User: The target is elongation factor Tu from Enterobacterales.

Target sequence: MKKAYATIILFETELGGRKSPIISDRYYACPLFFTTPKELTPHGFDCRMLVNEVGVDIYPGQSKDNIPIIFLSPDEVFPYLKIGTIFDIWENGYIGKGIITKI

Starting binder sequence: NEEEKEEAIKELKEVFESKGAGELYEENKEFFEPRVTASEIRKAAKYLKLGKATAEDVIEFLAV

Here is the predicted structure of the unmutated complex.
């Protein structure tokens, strides 16, 4: 199974982010949207953030490092990921961002 | 709802069978079917049907 690792940054609730934390009792499912490279930009990519694997809650306004991420279509994503790739996290609007720190 | 989920499961299983992966599905279904939503199943079935994900990719993703 291909895993990438990222720093996840949630916006403050007052800035349009989530009203509640991402709780580590299970994975967090969301699409990620990339601005670069162009191969990743046409649409979002469904992922699961394995916060349950590392036992980490993420509160609005927090950043957490080393969050494992898997994708539904890894062969569409991994060839174009690089350390430093930035993505937006969407949940009825953008609620945060992230940066790939390990592949 | 349960009816939507049952229909989505039937679709996903049919796609697995069409790819020759029916045994892989049956061996792993108990690890993911109780946990997933109809929406997740339909998306996975679509990706598998279109070749955007392999049968193994789908199993690993859904069973995590």
């Amino acid at each position: 199974m291909k895993k990438a690792y990222a720093t996840i940054i949630l916006f403050e609730t007052e800035l349009g982010g989530r009203k509640s934390p991402i709780i580590s009792d299970r994975y967090y499912a969301c699409p990620l949207f990339f601005t670069t490279p162009k191969e990743l930009t046409p649409h979002g990519f469904d992922c699961r953030m394995l916060v349950n694997e590392v036992g980490v809650d993420i509160y609005p306004g927090q950043s957490k490092d080393n969050i494992p991420i898997i994708f539904l279509s890894p062969d569409e994503v991994f060839p174009y990921l690089k350390i430093g790739t930035i993505f937006d996290i969407w949940e009825n609007g953008y609620i945060g961002k992230g940066i790939i720190t390990k592949i | 709802n349960e009816e939507e989920k049952e229909e989505a499961i039937k679709e996903l299983k049919e796609v697995f069978e069409s790819k020759g992966a029916g045994e892989l599905y049956e061996e792993n279904k108990e690890f993911f079917e109780p946990r997933v939503t109809a929406s997740e199943i339909r998306k996975a079935a679509k990706y598998l049907k279109l070749g955007k994900a392999t049968a193994e990719d789908v199993i690993e993703f859904l069973a995590v």

Advisor: All structures and effects here are computed, so each outcome reflects a prediction rather than an assay.

User: What happens with binder Tyr47 to Trp plus Phe61 to Glu?

Advisor: Predicted affinity falls sharply. On helix 3, Tyr47 rests against target Leu72 and Ser73, while Phe61 on helix 4 nestles among target Cys47, Arg48, Ile70, Phe71 and Leu72. The variant has no reliable placement. Burying a charge in that largely hydrophobic patch is probably costly, but Trp may also contribute.

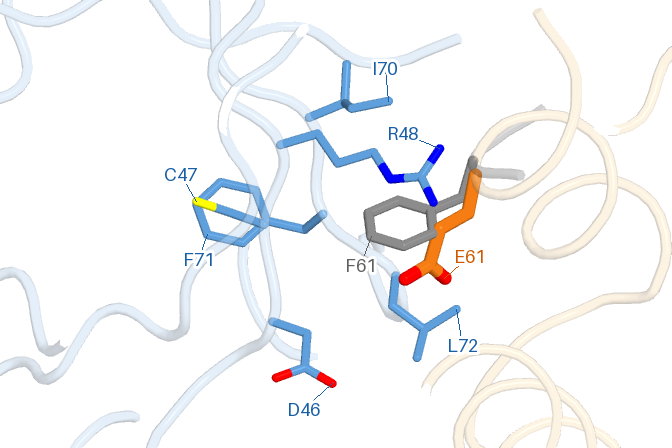
Phe61 to Glu, overlaid on the earlier pose near target Arg48 and Leu72, with the old side chain gray, the new one orange and target residues blue. Throughout, dashed lines are the polar contacts of just the one model drawn; the text follows the consensus of the predictions, so the two can differ.

User: And Phe61 to Tyr alone?

Advisor: It is predicted to be tolerated, with no real gain. Tyr keeps the same neighbors and the backbone hydrogen bond to target Arg48, suggesting either ring fits. The starting design remains the incumbent.

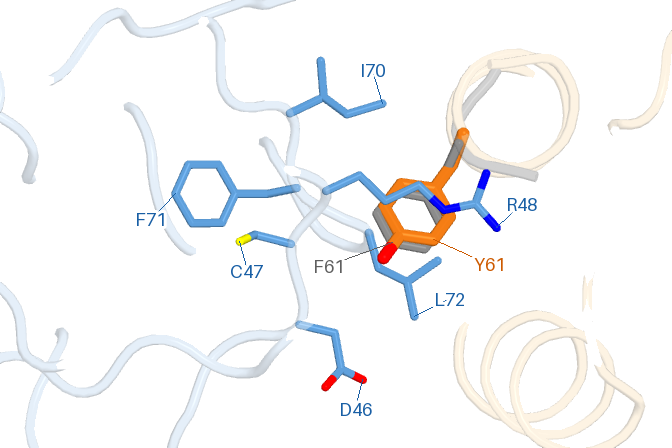
Phe61 to Tyr beside target Cys47, Arg48 and Leu72.

User: What about Lys52 to Arg together with Phe61 to Tyr?

Advisor: This is expected to enhance affinity greatly, and it becomes the incumbent. Lys52, in a binder loop, forms a salt bridge with target Glu76. Arg keeps it, and its branched guanidinium group adds hydrogen bonds to target His43 and the Gly44 backbone. Tyr61 now hydrogen-bonds to the target's Cys47 backbone. Since Tyr alone changes little, Arg probably drives the gain, though the two may cooperate.

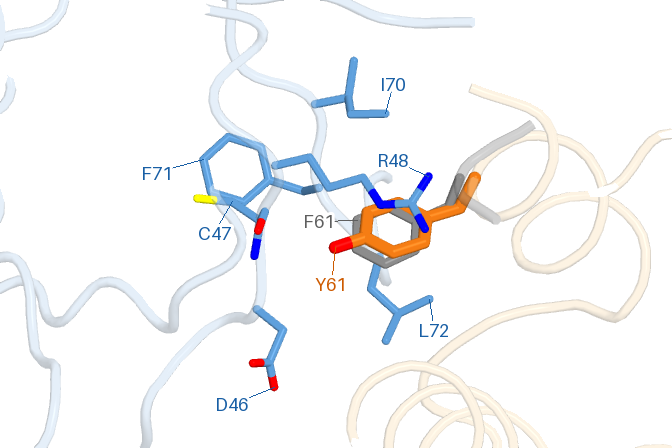
Phe61 to Tyr with target Cys47, Ile70 and Phe71.

User: Starting from that, how do Glu40 to Arg and Asp57 to Gly fare?

Advisor: They are predicted to diminish binding severely, and the model finds no convincing arrangement. Glu40, on helix 3, pairs with target Arg48, so Arg would replace attraction with repulsion. Gly gives up Asp57's contact with target Pro74 and may loosen helix 4. Either could be responsible.

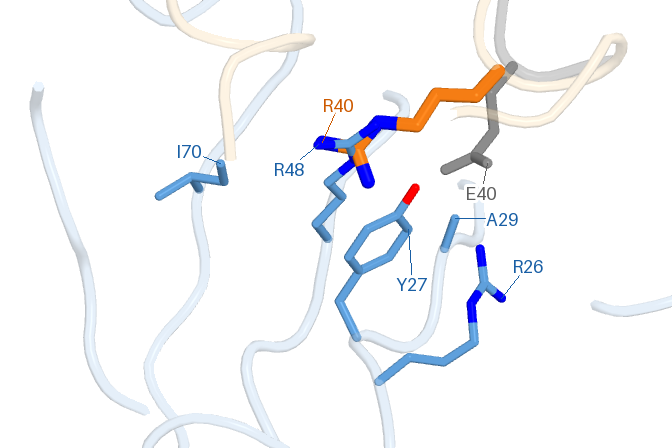
Glu40 to Arg, overlaid on the earlier pose near target Tyr27 and Arg48.

User: What does Tyr61 to Asp do?

Advisor: The variant is expected to be a much weaker binder. Asp gains a salt bridge with target Arg48 but loses target Cys47, Ile70 and Phe71. A charge pair apparently cannot replace the ring's broad contact.

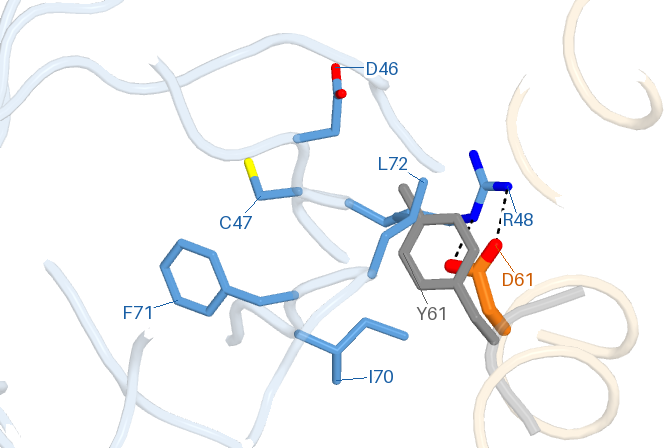
Tyr61 to Asp beside target Arg48, Ile70 and Leu72.

User: How about Lys43 to Tyr with Tyr47 to His?

Advisor: Predicted affinity drops steeply. Both helix 3 residues grip target Asp46 in the incumbent, Lys43 through a salt bridge and Tyr47 through hydrogen bonds to its side chain and backbone. Tyr43 offers an uncharged hydrogen bond instead, and the shorter His47 retains only target Leu72. The weakened hold on Asp46 is a likely cause, with neither substitution isolated.

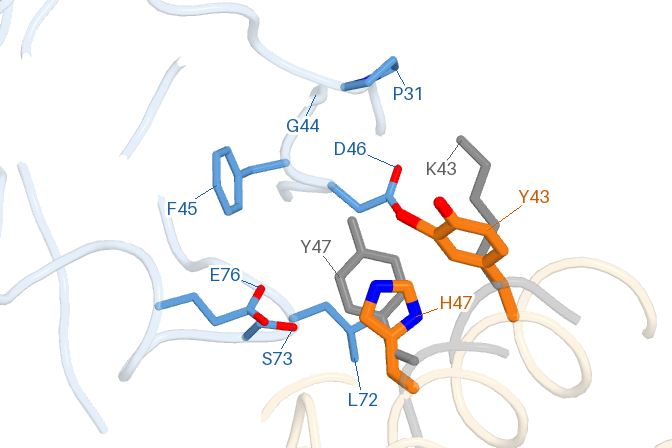
Lys43 to Tyr and Tyr47 to His around target Asp46 and Leu72.

User: And Glu40 to Tyr?

Advisor: This is predicted to be very damaging. Tyr still lies against target Tyr27 and Ala29, but the hydrogen bond to Tyr27 and the salt bridge with Arg48 disappear. Those polar links seem to matter more than filling the space.

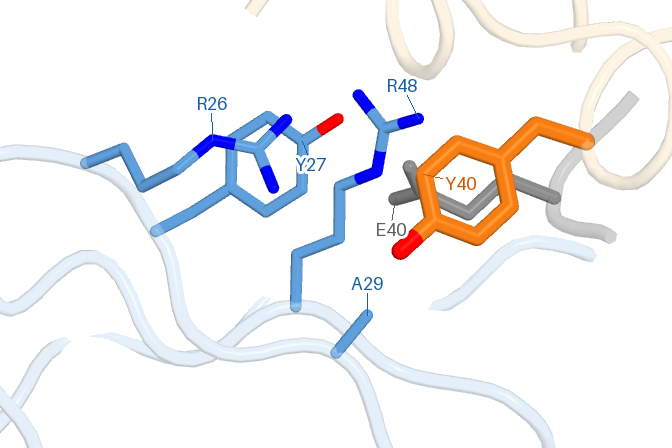
Glu40 to Tyr near target Tyr27, Ala29 and Arg48.

User: What follows from Glu40 to Asp plus Arg52 to Gln?

Advisor: The pair is expected to reduce affinity substantially. Asp, one carbon shorter, keeps the salt bridge with target Arg48 but no longer reaches Tyr27 or Ala29. Gln hydrogen-bonds to target Glu76, without the charge pairing or the links to target His43 and Gly44. Both sites lose contacts, so the cost cannot be assigned to one.

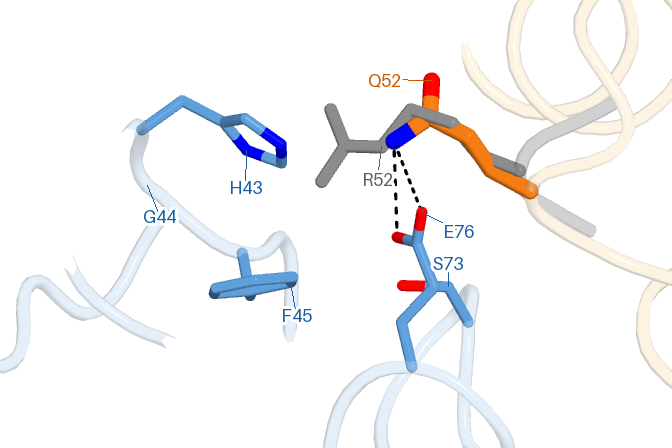
Arg52 to Gln near target His43, Gly44 and Glu76.

User: What about Ala53 to Lys?

Advisor: Predicted binding falls a long way. This binder loop residue only grazes target Leu72 and Ser73, and Lys similarly brushes Leu72 and Pro74. Contacts shift elsewhere, with binder Arg35 approaching the like-charged target Arg48, but they do not clearly explain so large a loss.

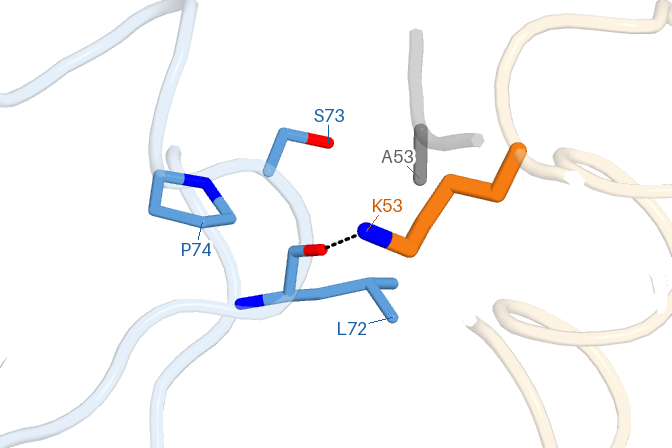
Ala53 to Lys beside target Leu72, Ser73 and Pro74.

User: And Lys43 to Tyr with Ala44 to Phe?

Advisor: A far weaker binder is expected. Tyr43 loses the salt bridge and scarcely reaches target Asp46. Next to it on helix 3, Phe44 meets only target Leu72, as Ala already does. The missing charge pair may be the cause, though the added bulk could also hurt.

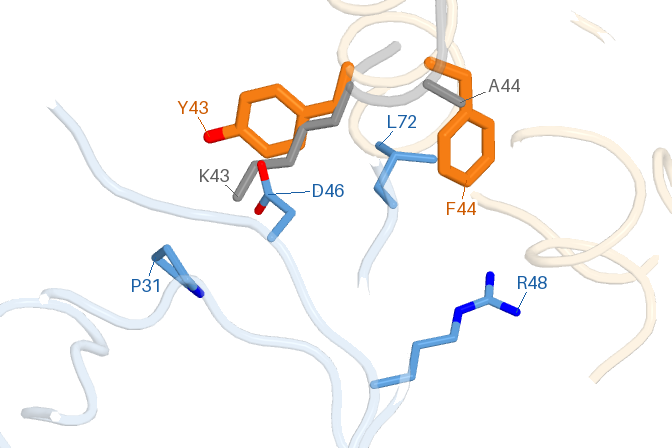
Lys43 to Tyr and Ala44 to Phe near target Asp46 and Leu72.

User: How does Asp57 to Gln fare?

Advisor: It is predicted to boost binding and joins Arg52 and Tyr61 in the new incumbent. Asp57, on helix 4, sits close to target Asp75, another negative charge. Neutral Gln hydrogen-bonds to Asp75 while keeping contact with target Pro74, plausibly turning repulsion into attraction. Binder Glu60 and Leu62 also gain hydrogen bonds, to target Met1 and Arg48. Links from binder Glu33 to target Tyr27 and binder Arg35 to target Asp25 vanish, as in several weaker variants, so they seem dispensable.

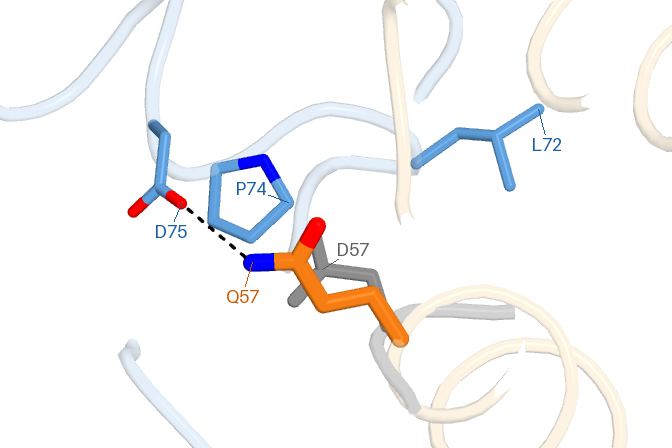
Asp57 to Gln beside target Pro74 and Asp75.

User: On that background, what about Lys43 to Leu and Leu62 to Val?

Advisor: Predicted affinity falls. Leu43 touches target Asp46 and Leu72 but cannot form a salt bridge. On helix 4, Val62 loses the backbone hydrogen bond to target Arg48. Every replacement of Lys43 so far removes the charge and fares worse, though always alongside another substitution.

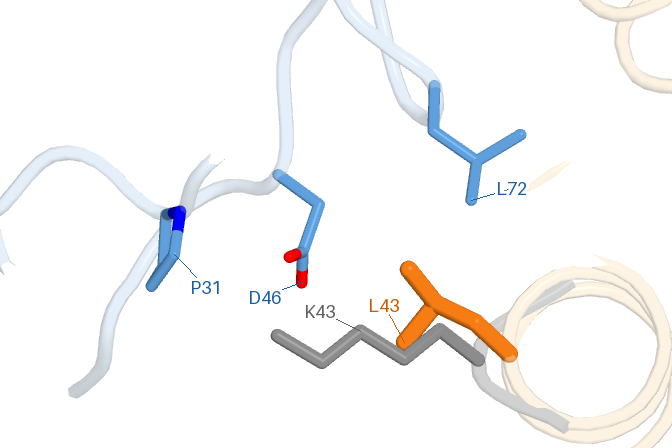
Lys43 to Leu near target Pro31, Asp46 and Leu72.

User: And Ser39 to Arg?

Advisor: Predicted affinity is essentially unchanged, so the incumbent stays. Ser39, on helix 3, has no consistent target partner, and Arg merely skims target Trp90. The position appears peripheral.

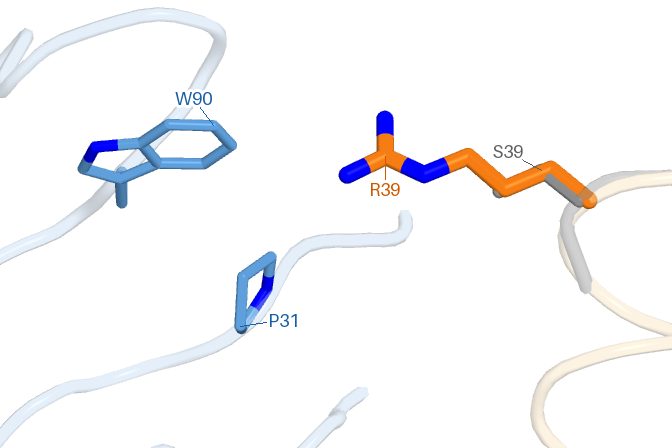
Ser39 to Arg near target Pro31 and Trp90.

User: What happens with Tyr61 to Leu plus Val64 to Tyr?

Advisor: This is predicted to be highly damaging. Leu61 retains target Arg48 and Leu72 but loses Cys47, Ile70 and Phe71. At the binder's C-terminus, Tyr64 keeps Val's contacts with target Leu50 and Ile70 and adds hydrogen bonds to target Lys3 and Glu53. Binder Glu40 also switches its salt bridge from target Arg48 to Arg26. The result fits a need for a ring at 61, although Tyr64 may share the blame.

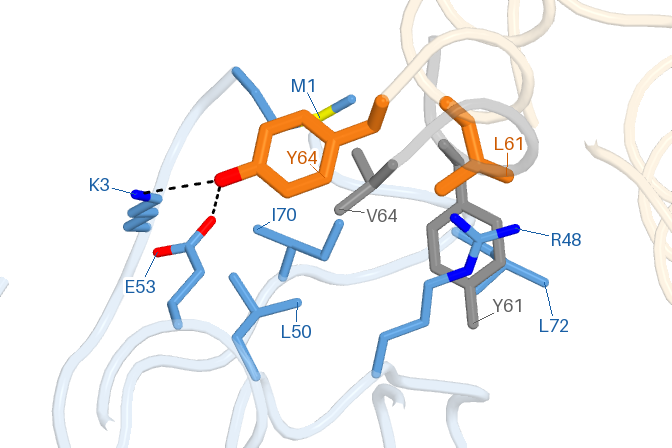
Tyr61 to Leu and Val64 to Tyr among target Lys3, Arg48, Glu53 and Ile70.

User: How about Tyr47 to Glu with Leu62 to Tyr?

Advisor: Together they are expected to reduce affinity markedly. Glu47 hydrogen-bonds to target Ser73 but loses its hold on Asp46, an unsuitable partner for another acid. Tyr62 leans on target Arg48 without the backbone hydrogen bond, and binder Glu40 loses target Tyr27. The two substitutions' effects cannot be separated.

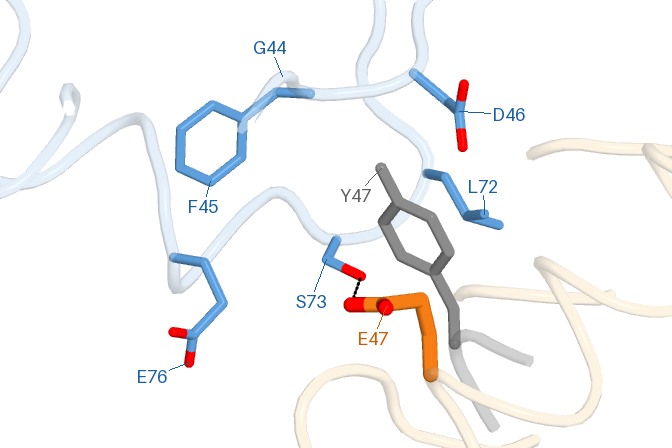
Tyr47 to Glu near target Asp46, Leu72 and Ser73.

User: What does Arg35 to Asn do?

Advisor: It is predicted to be tolerated without improving on the incumbent. On helix 2, Asn keeps the backbone hydrogen bond to target Arg26, adds one to Tyr27 and removes a positive charge near target Arg48. Backbone contacts need no particular side chain, which may explain the indifference.

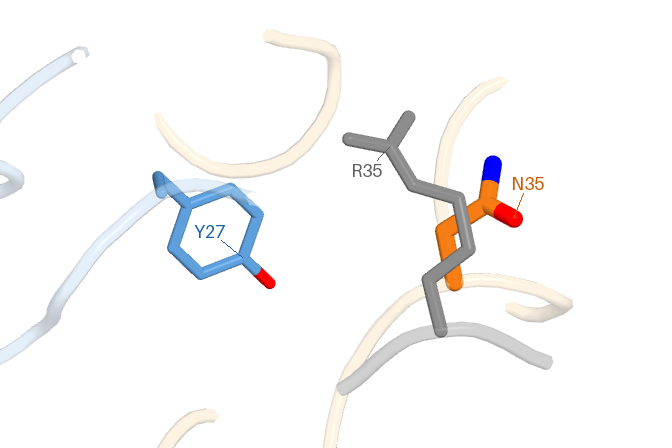
Arg35 to Asn beside target Tyr27.

User: And Val64 to Thr?

Advisor: Predicted binding holds about level, and Val stays. Thr has a similar branched shape and touches the same target residues, Leu50 and Ile70, so its hydroxyl seems to make little difference.

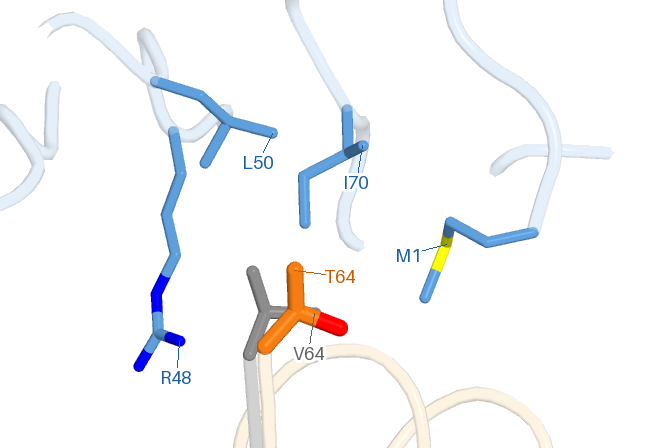
Val64 to Thr beside target Leu50 and Ile70.

User: Which design comes out best overall?

Advisor: The one carrying Lys52 to Arg, Asp57 to Gln and Phe61 to Tyr. It is expected to be a much stronger binder than the starting design, and its interface is modelled with confidence.

Final sequence: NEEEKEEAIKELKEVFESKGAGELYEENKEFFEPRVTASEIRKAAKYLKLGRATAEQVIEYLAV

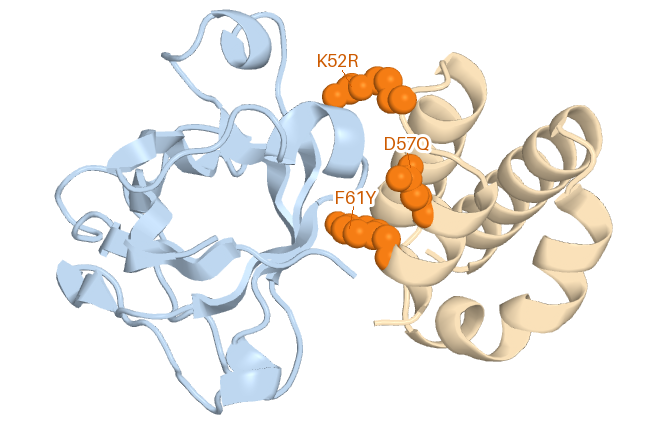
The final complex, with the target pale blue, the binder pale orange and side chains that differ from the start as orange spheres.

User: What does this target want from a binder?

Advisor: The predictions favor an aromatic anchor surrounded by well-matched polar groups. Binder position 61 suits Tyr or Phe, covering target Cys47, Arg48 and Ile70 through Leu72. Glu40 supplies both the charge for target Arg48 and the reach for Tyr27. Arg52 links target Glu76, His43 and Gly44, and neutral Gln57 suits target Asp75. Lys43 and Tyr47, which hold target Asp46, and Leu62 also look worth keeping, although that evidence comes only from paired substitutions.

The predictions argue against acids at binder position 61, losing the acid at 40, placing a negative charge beside target Asp75, and Lys at binder position 53. Positions 35, 39 and 64 accept Asn, Arg and Thr, respectively, with no predicted benefit.